# Fitting a nanobody to a bacterial GIY-YIG domain protein

A loop tryptophan, flanked by helices carrying arginine and lysine, marks the site on this target, a bacterial GIY-YIG domain-containing protein. All structures here are models, and all binding effects are computed from them, not measured.

Target: MKDYYVYILLCNDGSYYTGMTSNMDARLWQHNNAYFPECYTASRLPLKLVYQTTFSDKYQAFDFEHRIKGWSRKKKQALISVDWNALSKVNN

Starting nanobody: QVQLQESGGGLVQAGGSLRLSCVASGRTVDFLFDVWFRQAPGKERKFVAAIMDDIPIYAESVKGRFTISRDNAKNTVHLQMNSLKPEDTAVYYCHSVDEDTVKHYWGKGTQVTVSS

Here is the predicted structure of the unmutated complex.
């Protein structure tokens, strides 16, 4: 079984980066180390992981990532306010 | 304005099923996403499931047992709960976010009680 992650990073300049990966640890390492210098995040360190969700279907993950990538800042903030990863904490 | 109303709660034996509904009334609006939360007595409100268009997301504790769906024609979101356990006992709340204004709406809740 392969998991696909869709995530949002808060960049140093206050902007958001939306991405998708099958290996969250490796991808966060790449971001935090500016491994790809052309990446949006490479010039905006430090980064904070503010949203993550997991899919078993890569096409659902793709569709979800593309939808939220196009969202306004306010829509992204609404999504982030629901703490999907900390299931015992509620931020409405 | 917009009001959310849950229904379909009740008392059921462990292993049973219930189907919750959340109907939005008032102005017709498109929702960015819809969420089900639950709150057991004396506990914090917890995420259960969400839906964005046709993309569902589930808490780990309910995956495989619960199914969220949306009927846009009736402006209703559903939570089908199967294989219920006593730990699913809680008040279930629906929560929706208006796509245009990004306003947050909450329902008043519906009680689900699962007896052993």
């Amino acid at each position: 079984m392969k998991d696909y992650y869709v995530y949002i990073l808060l960049c140093n300049d206050g902007s958001y980066y939306t991405g998708m990966t099958s290996n969250m640890d490796a991808r966060l390492w790449q971001h935090n180390n500016a491994y790809f210098p052309e990446c949006y995040t490479a010039s905006r360190l430090p980064l904070k992981l503010v949203y993550q969700t997991t899919f078993s279907d890569k096409y659902q993950a793709f569709d979800f990532e593309h939808r939220i990538k196009g969202w306004s800042r306010k829509k992204k903030q609404a999504l982030i306010s629901v703490d999907w990863n900390a299931l015992s904490k509620v931020n409405n | 304005q917009v009001q959310l109303q849950e229904s379909g709660g009740g008392l059921v034996q462990a292993g049973g099923s219930l189907r919750l509904s959340c109907v939005a009334s008032g102005r017709t609006v498109d929702f960015l996403f819809d969420v089900w939360f639950r709150q057991a007595p004396g506990k914090e409100r917890k995420f259960v499931a969400a839906i964005m268009d046709d993309i569902p997301i589930y808490a780990e504790s309910v995956k495989g047992r619960f199914t969220i769906s949306r009927d846009n024609a009736k402006n209703t979101v559903h939570l089908q709960m199967n294989s219920l356990k006593p730990e699913d006992t809680a008040v279930y709340y629906c929560h929706s976010v208006d796509e245009d204004t990004v306003k947050h709406y909450w329902g008043k809740g519906t009680q689900v009680t699962v007896s052993s």

Numbering runs sequentially along each chain, not by an antibody scheme. Residues belong to the binder unless labelled as the target's.

Initially, CDR1 and CDR2 meet at that tryptophan, target W71. CDR3 reaches target K74, K75 and A78, and the framework covers target V82 and W84. Each trial modifies the baseline, the best design so far, and only improvements carry forward.

## Trial 1: M52S, I55K

M52 rests against target F64 and W71, and I55 against target F55, D63 and F64. Relative to the baseline, the pair weakens the predicted association. No reliable pose emerges; polar replacements may poorly suit this aromatic patch.

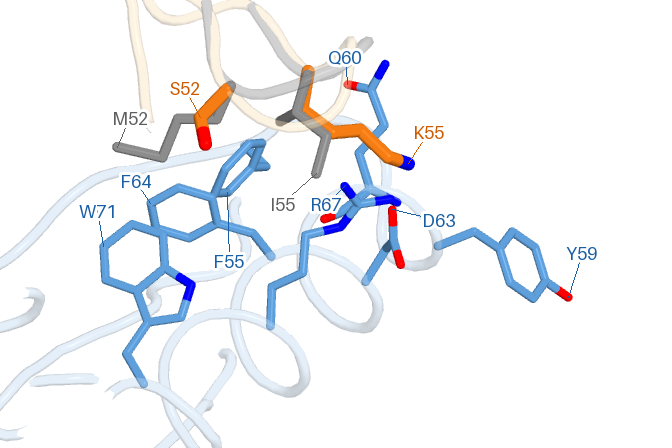
M52S and I55K on the earlier pose near target F64 and W71, with old side chains gray, new ones orange and target residues blue. Only one of the repeated predictions is pictured each time, with dashes for its possible hydrogen bonds; the text counts only contacts that most of the models share.

## Trial 2: I57F, V102I

I57 contacts target F55 and F64, while V102 contacts target K74. With both changes in place, predicted binding falls. The variant cannot be placed confidently, so the cause remains open.

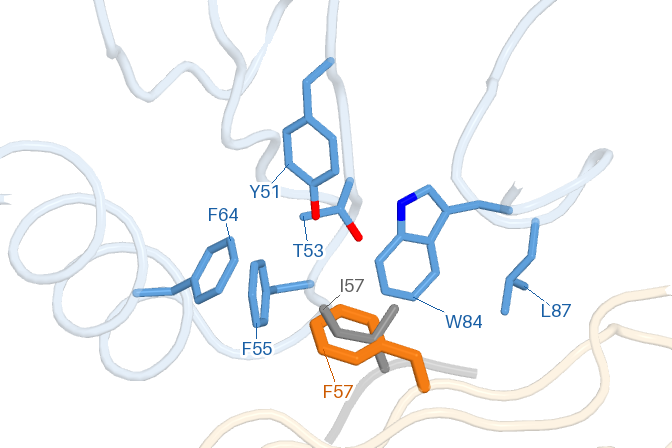
I57F near target F55 and F64.

## Trial 3: F33M, E99D, T101S

F33 touches target W71, A78, L79 and V82; E99 pairs with target K75; T101 grazes target K74. The modelled hold is neither tighter nor looser. In a shifted pose, M33 keeps only target A78 and V82, and S101 has no steady partner. D99 forms a salt bridge and backbone hydrogen bond with target K74, perhaps compensating.

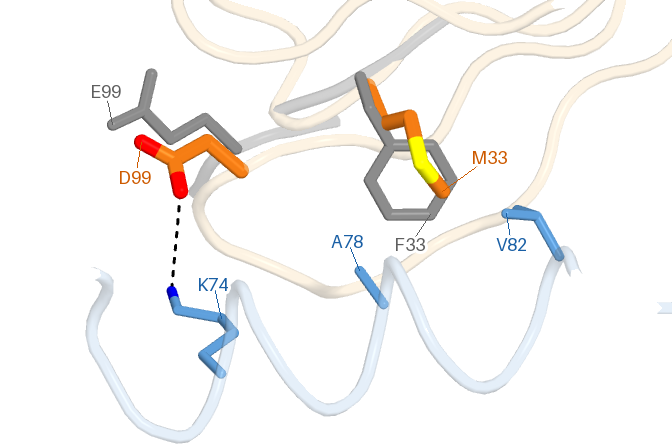
F33M and E99D near target K74, A78 and V82, with the old binder on the new pose.

## Trial 4: M52L, D53K

In CDR2, M52 lies on target F64 and W71, and D53 forms a salt bridge with target R67. Should the binder carry both changes, its predicted affinity rises, making this the baseline. L52 keeps both rings and adds a backbone hydrogen bond to target R67. K53 only brushes that arginine, but D54 takes over the bridge, which may make the charge reversal affordable.

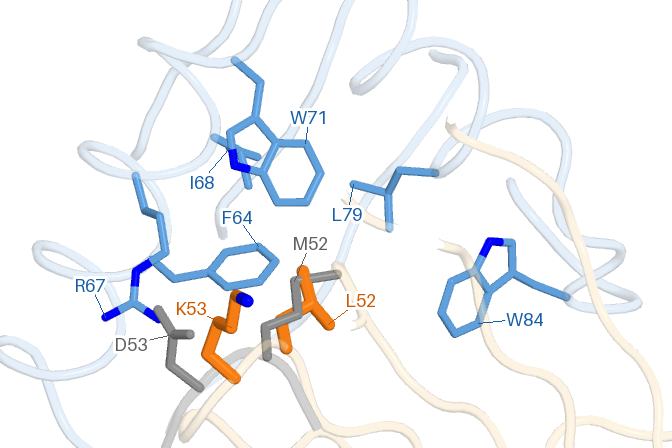
M52L and D53K near target F64, R67 and W71.

## Trial 5: I55F

I55 contacts target F55, D63, F64 and R67. Phenylalanine leaves the predicted association essentially unaltered. It keeps those partners and adds target Q60, suggesting spare room but little reward for filling it.

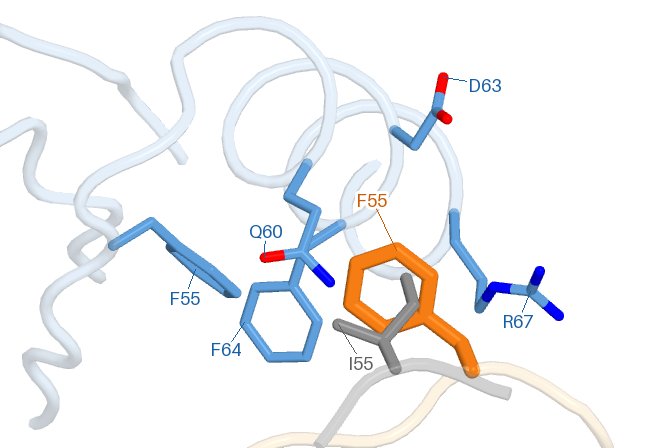
Binder I55F near target F55, Q60 and F64.

## Trial 6: I57L

I57 leans on target F64. With leucine in place, predicted binding stays level. L57 also reaches target F55, but the two similarly hydrophobic isomers appear interchangeable.

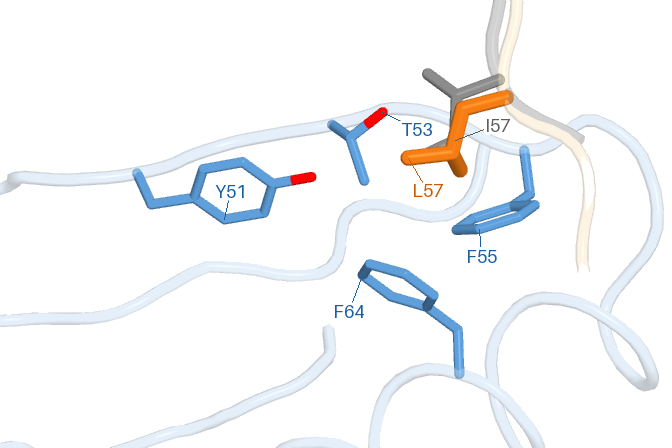
I57L beside target F55 and F64.

## Trial 7: V102L

V102, in CDR3, lies against target K74 and K75. The computed hold is tighter, and V102L joins the baseline. Leucine keeps the same partners, while H104 loses target A78. The longer side chain may better cover the lysines' hydrocarbon stems.

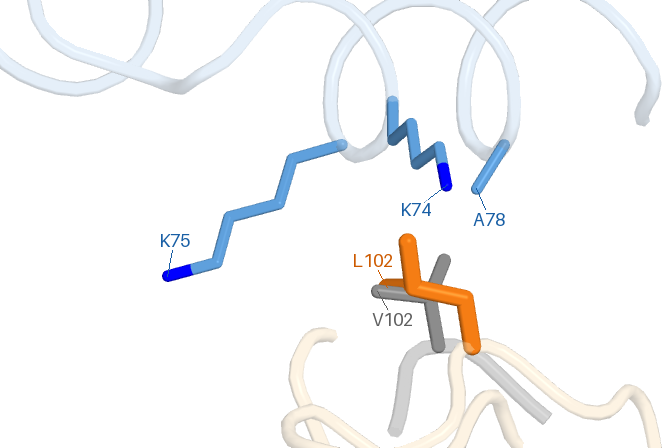
V102L near target K74, K75 and A78.

## Trial 8: L32F, P56Y

L32 contacts target W71 and K75; P56 skims target F55 and Q60. With both changes, expected affinity falls sharply. Neither new ring finds a steady partner, the pose shifts, and L52 loses its hydrogen bond to target R67. Added bulk or the loss of proline's rigidity could be responsible.

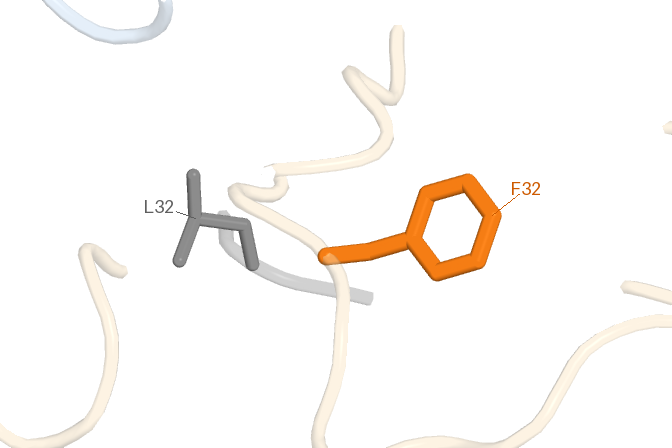
L32F, with the old binder on the new pose and no target residue close enough to draw.

## Trial 9: K53E, I57L, D100E

K53 grazes target R67, I57 touches target F55 and F64, and D100 has no steady partner. Together, the changes weaken the predicted association. E53 pairs with target R67 and touches target W71, L57 keeps both rings, and E100 stays free. L52 loses its backbone hydrogen bond, possibly outweighing the new salt bridge.

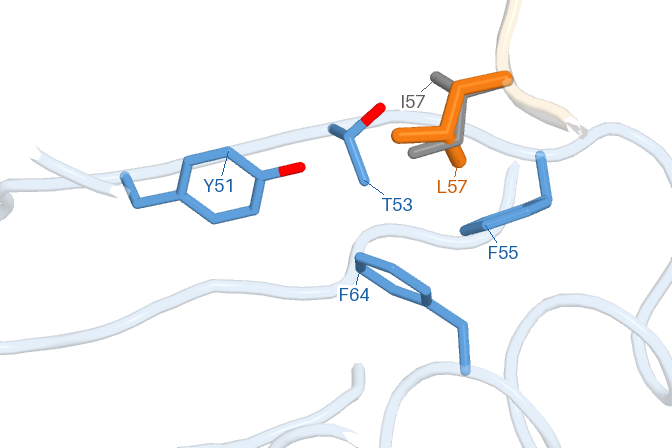
I57L with target Y51, F55 and F64.

## Trial 10: I57L, E99V

I57 sits on target F55 and F64, and E99 bridges to target K75. With both changes in place, predicted binding falls. L57 preserves its contacts, but V99 hardly reaches the lysine. Since I57L alone appears neutral, the lost salt bridge is the likelier cause.

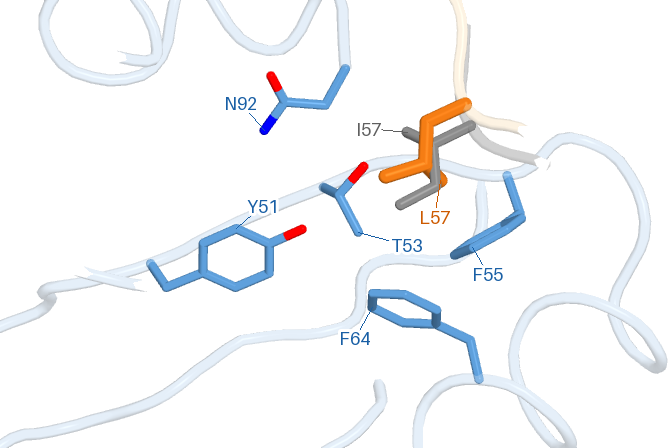
I57L near target F55, F64 and N92.

## Trial 11: K53E, D100E

K53 brushes target R67, and D100 lacks a stable contact. The modelled hold is looser. E100 stays free, while E53 again pairs with target R67 as L52 loses its hydrogen bond there. This exchange, also seen in trial 9, may be unfavorable.

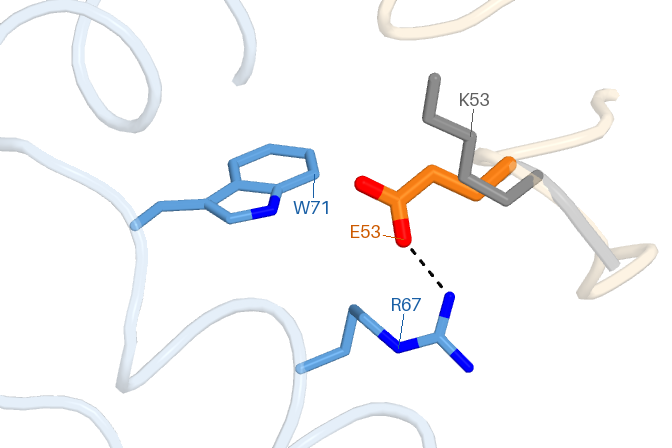
K53E near target R67 and W71.

## Trial 12: K53A, L102Y

K53 skims target R67, while L102 covers target K74 and K75. Should the binder carry both changes, its predicted affinity falls. Y102 retains the lysines, and A53 contacts target R67 and W71, with a backbone hydrogen bond to the arginine. L52 gives up its own hydrogen bond and target W71 for target L79 and W84, possibly a poor trade.

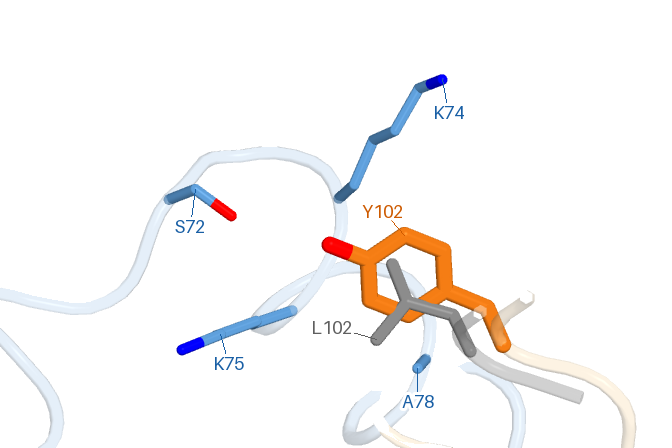
L102Y near target K74, K75 and A78.

## Trial 13: D34V, I57L, E99V

D34, in CDR1, has no steady target contact; I57 touches target F55 and F64; E99 pairs with target K75. The trio strengthens the predicted association and becomes the baseline.

The pose shifts: V99 settles on target K74, K75 and A78, and F33 replaces L32 on target W71 and K75. L57 keeps its partners. Only D34V separates this from trial 10, so it makes the difference in this combination. V34 has no steady target contact either, suggesting an indirect effect on loop shape.

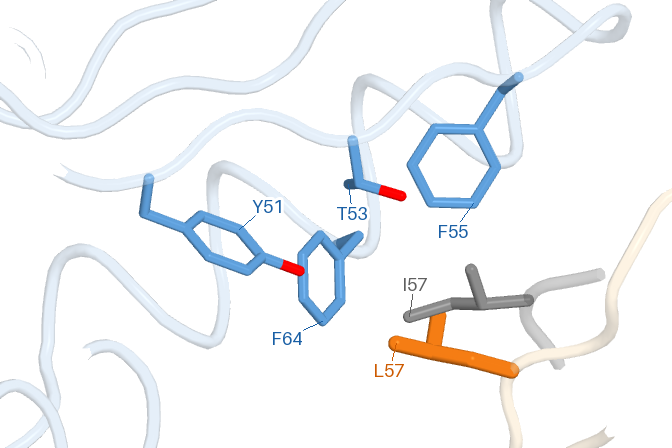
I57L alongside target T53, F55 and F64.

## Trial 14: D54R, V99W, L102F

D54 bridges to target R67, V99 covers target K74, K75 and A78, and L102 now touches target Q77 and A78. With these changes in place, predicted binding falls steeply. No dependable pose results; charge repulsion and crowding are both plausible.

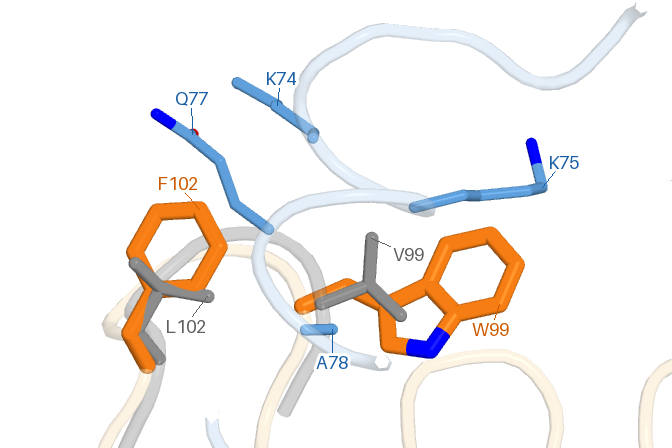
V99W and L102F on the earlier pose near target K74, K75, Q77 and A78.

## Trial 15: F33W, V97L, L102F

F33 contacts target W71, K75, A78 and L79. V97 and L102 share target A78, with L102 also on target Q77. The computed hold is far looser. The pose is uncertain, but three enlarged side chains may overcrowd the same helix.

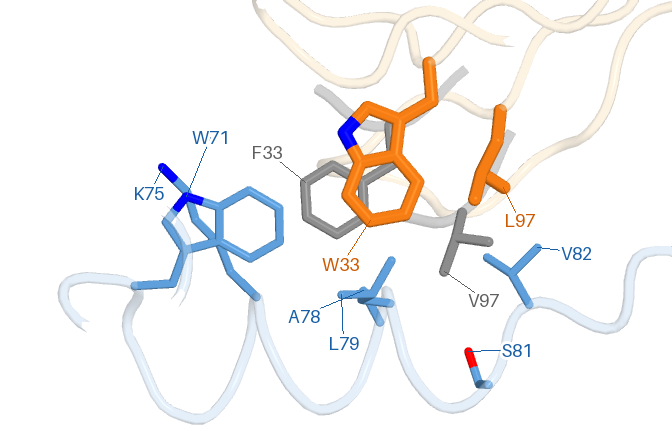
F33W and V97L near target W71, A78 and L79.

## Trial 16: D54K, I55V

D54 pairs with target R67, and I55 lies on target F64 and R67. With both changes, expected affinity falls. K54 finds no steady partner, V55 keeps only target F64, and L57 loses that ring. The missing salt bridge and thinner packing probably both contribute.

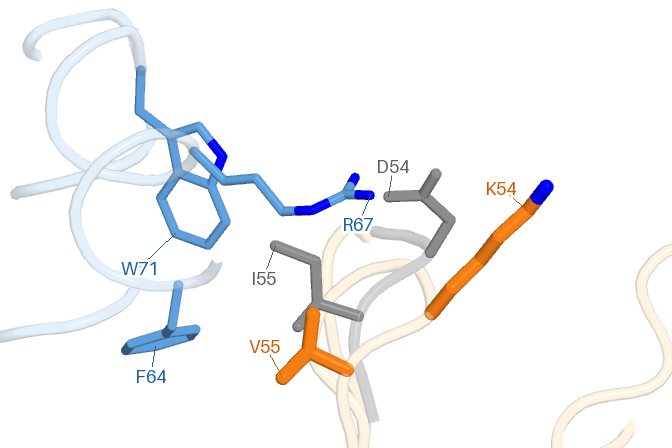
D54K and I55V near target F64, R67 and W71.

## Trial 17: H95W, V97W

In CDR3, H95 grazes target V82 and V97 touches target A78. Relative to the baseline, the tryptophans greatly weaken the predicted association. Without a trustworthy pose, crowding against the helix is only a guess.

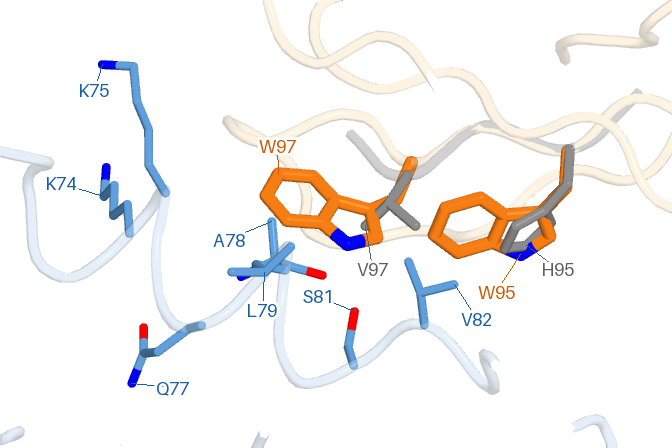
H95W and V97W on the earlier pose near target A78, S81 and V82.

## Trial 18: D100E

D100 now forms a salt bridge with target K74. With glutamate in place, predicted binding stays level. The bridge persists and H95 gains contact with target V82; the flexible lysine apparently accommodates either acid.

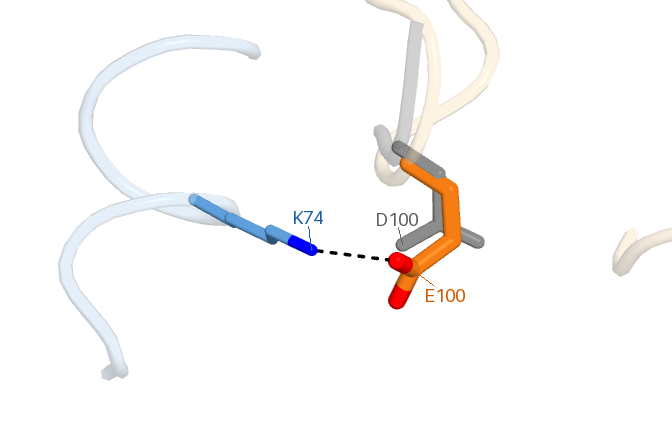
D100E beside target K74.

## Trial 19: K53E, D98E

K53 now brushes target K75, and D98 has no steady partner. The modelled hold is tighter, and both changes are kept. E53 lies against target K75 and forms a salt bridge with it, while E98 stays free. V99 loses target A78, and D100 its salt bridge.

Unlike in trials 9 and 11, E53 has a different partner from D54, which may explain the gain, though D98E could also contribute.

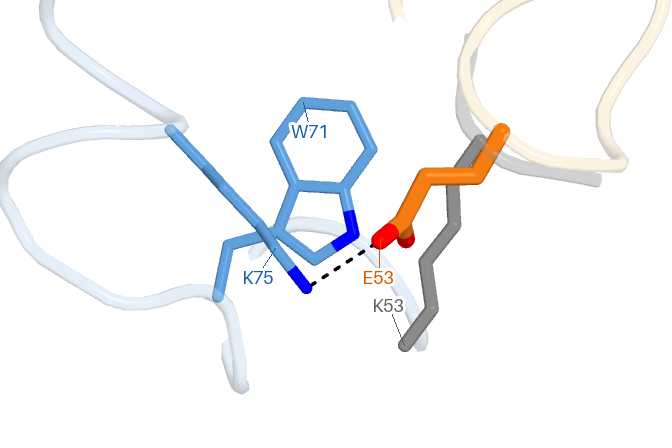
K53E near target W71 and K75.

## The resulting design

The trial 19 design is the best overall, with predicted binding far better than the start's. Its net changes are D34V, M52L, D53E, I57L, D98E, E99V and V102L.

Final sequence: QVQLQESGGGLVQAGGSLRLSCVASGRTVDFLFVVWFRQAPGKERKFVAAILEDIPLYAESVKGRFTISRDNAKNTVHLQMNSLKPEDTAVYYCHSVEVDTLKHYWGKGTQVTVSS

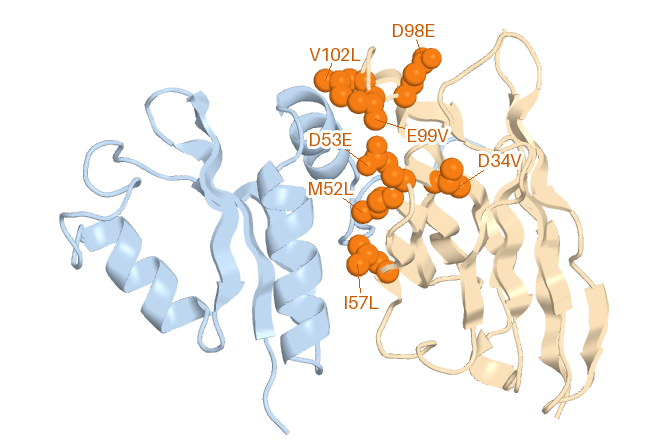
The final complex, with the target pale blue, the binder pale orange and changed side chains as orange spheres.

## What this target wants

The predictions favor a hydrophobic center: F33 and L52 on target W71, and L52, I55 and L57 around target F64. Position 55 tolerates phenylalanine, and 57 takes leucine or isoleucine. V35, F47 and A50 cover target W84, though no trial varies them.

Along the target helix from K74 to A78, the models favor moderate aliphatic side chains at binder positions 97, 99 and 102. Valine at 99 is favored only alongside valine at 34. Acids suit the neighboring positive charges, with D54 facing target R67 and E53 facing target K75 once the pose permits.

The predictions disfavor combinations that put large aromatics at 95, 97, 99 or 102, add rings at 32 and 56, make 52 and 55 polar, or place a positive charge at 54. These warnings come from grouped changes, so each position's share remains uncertain.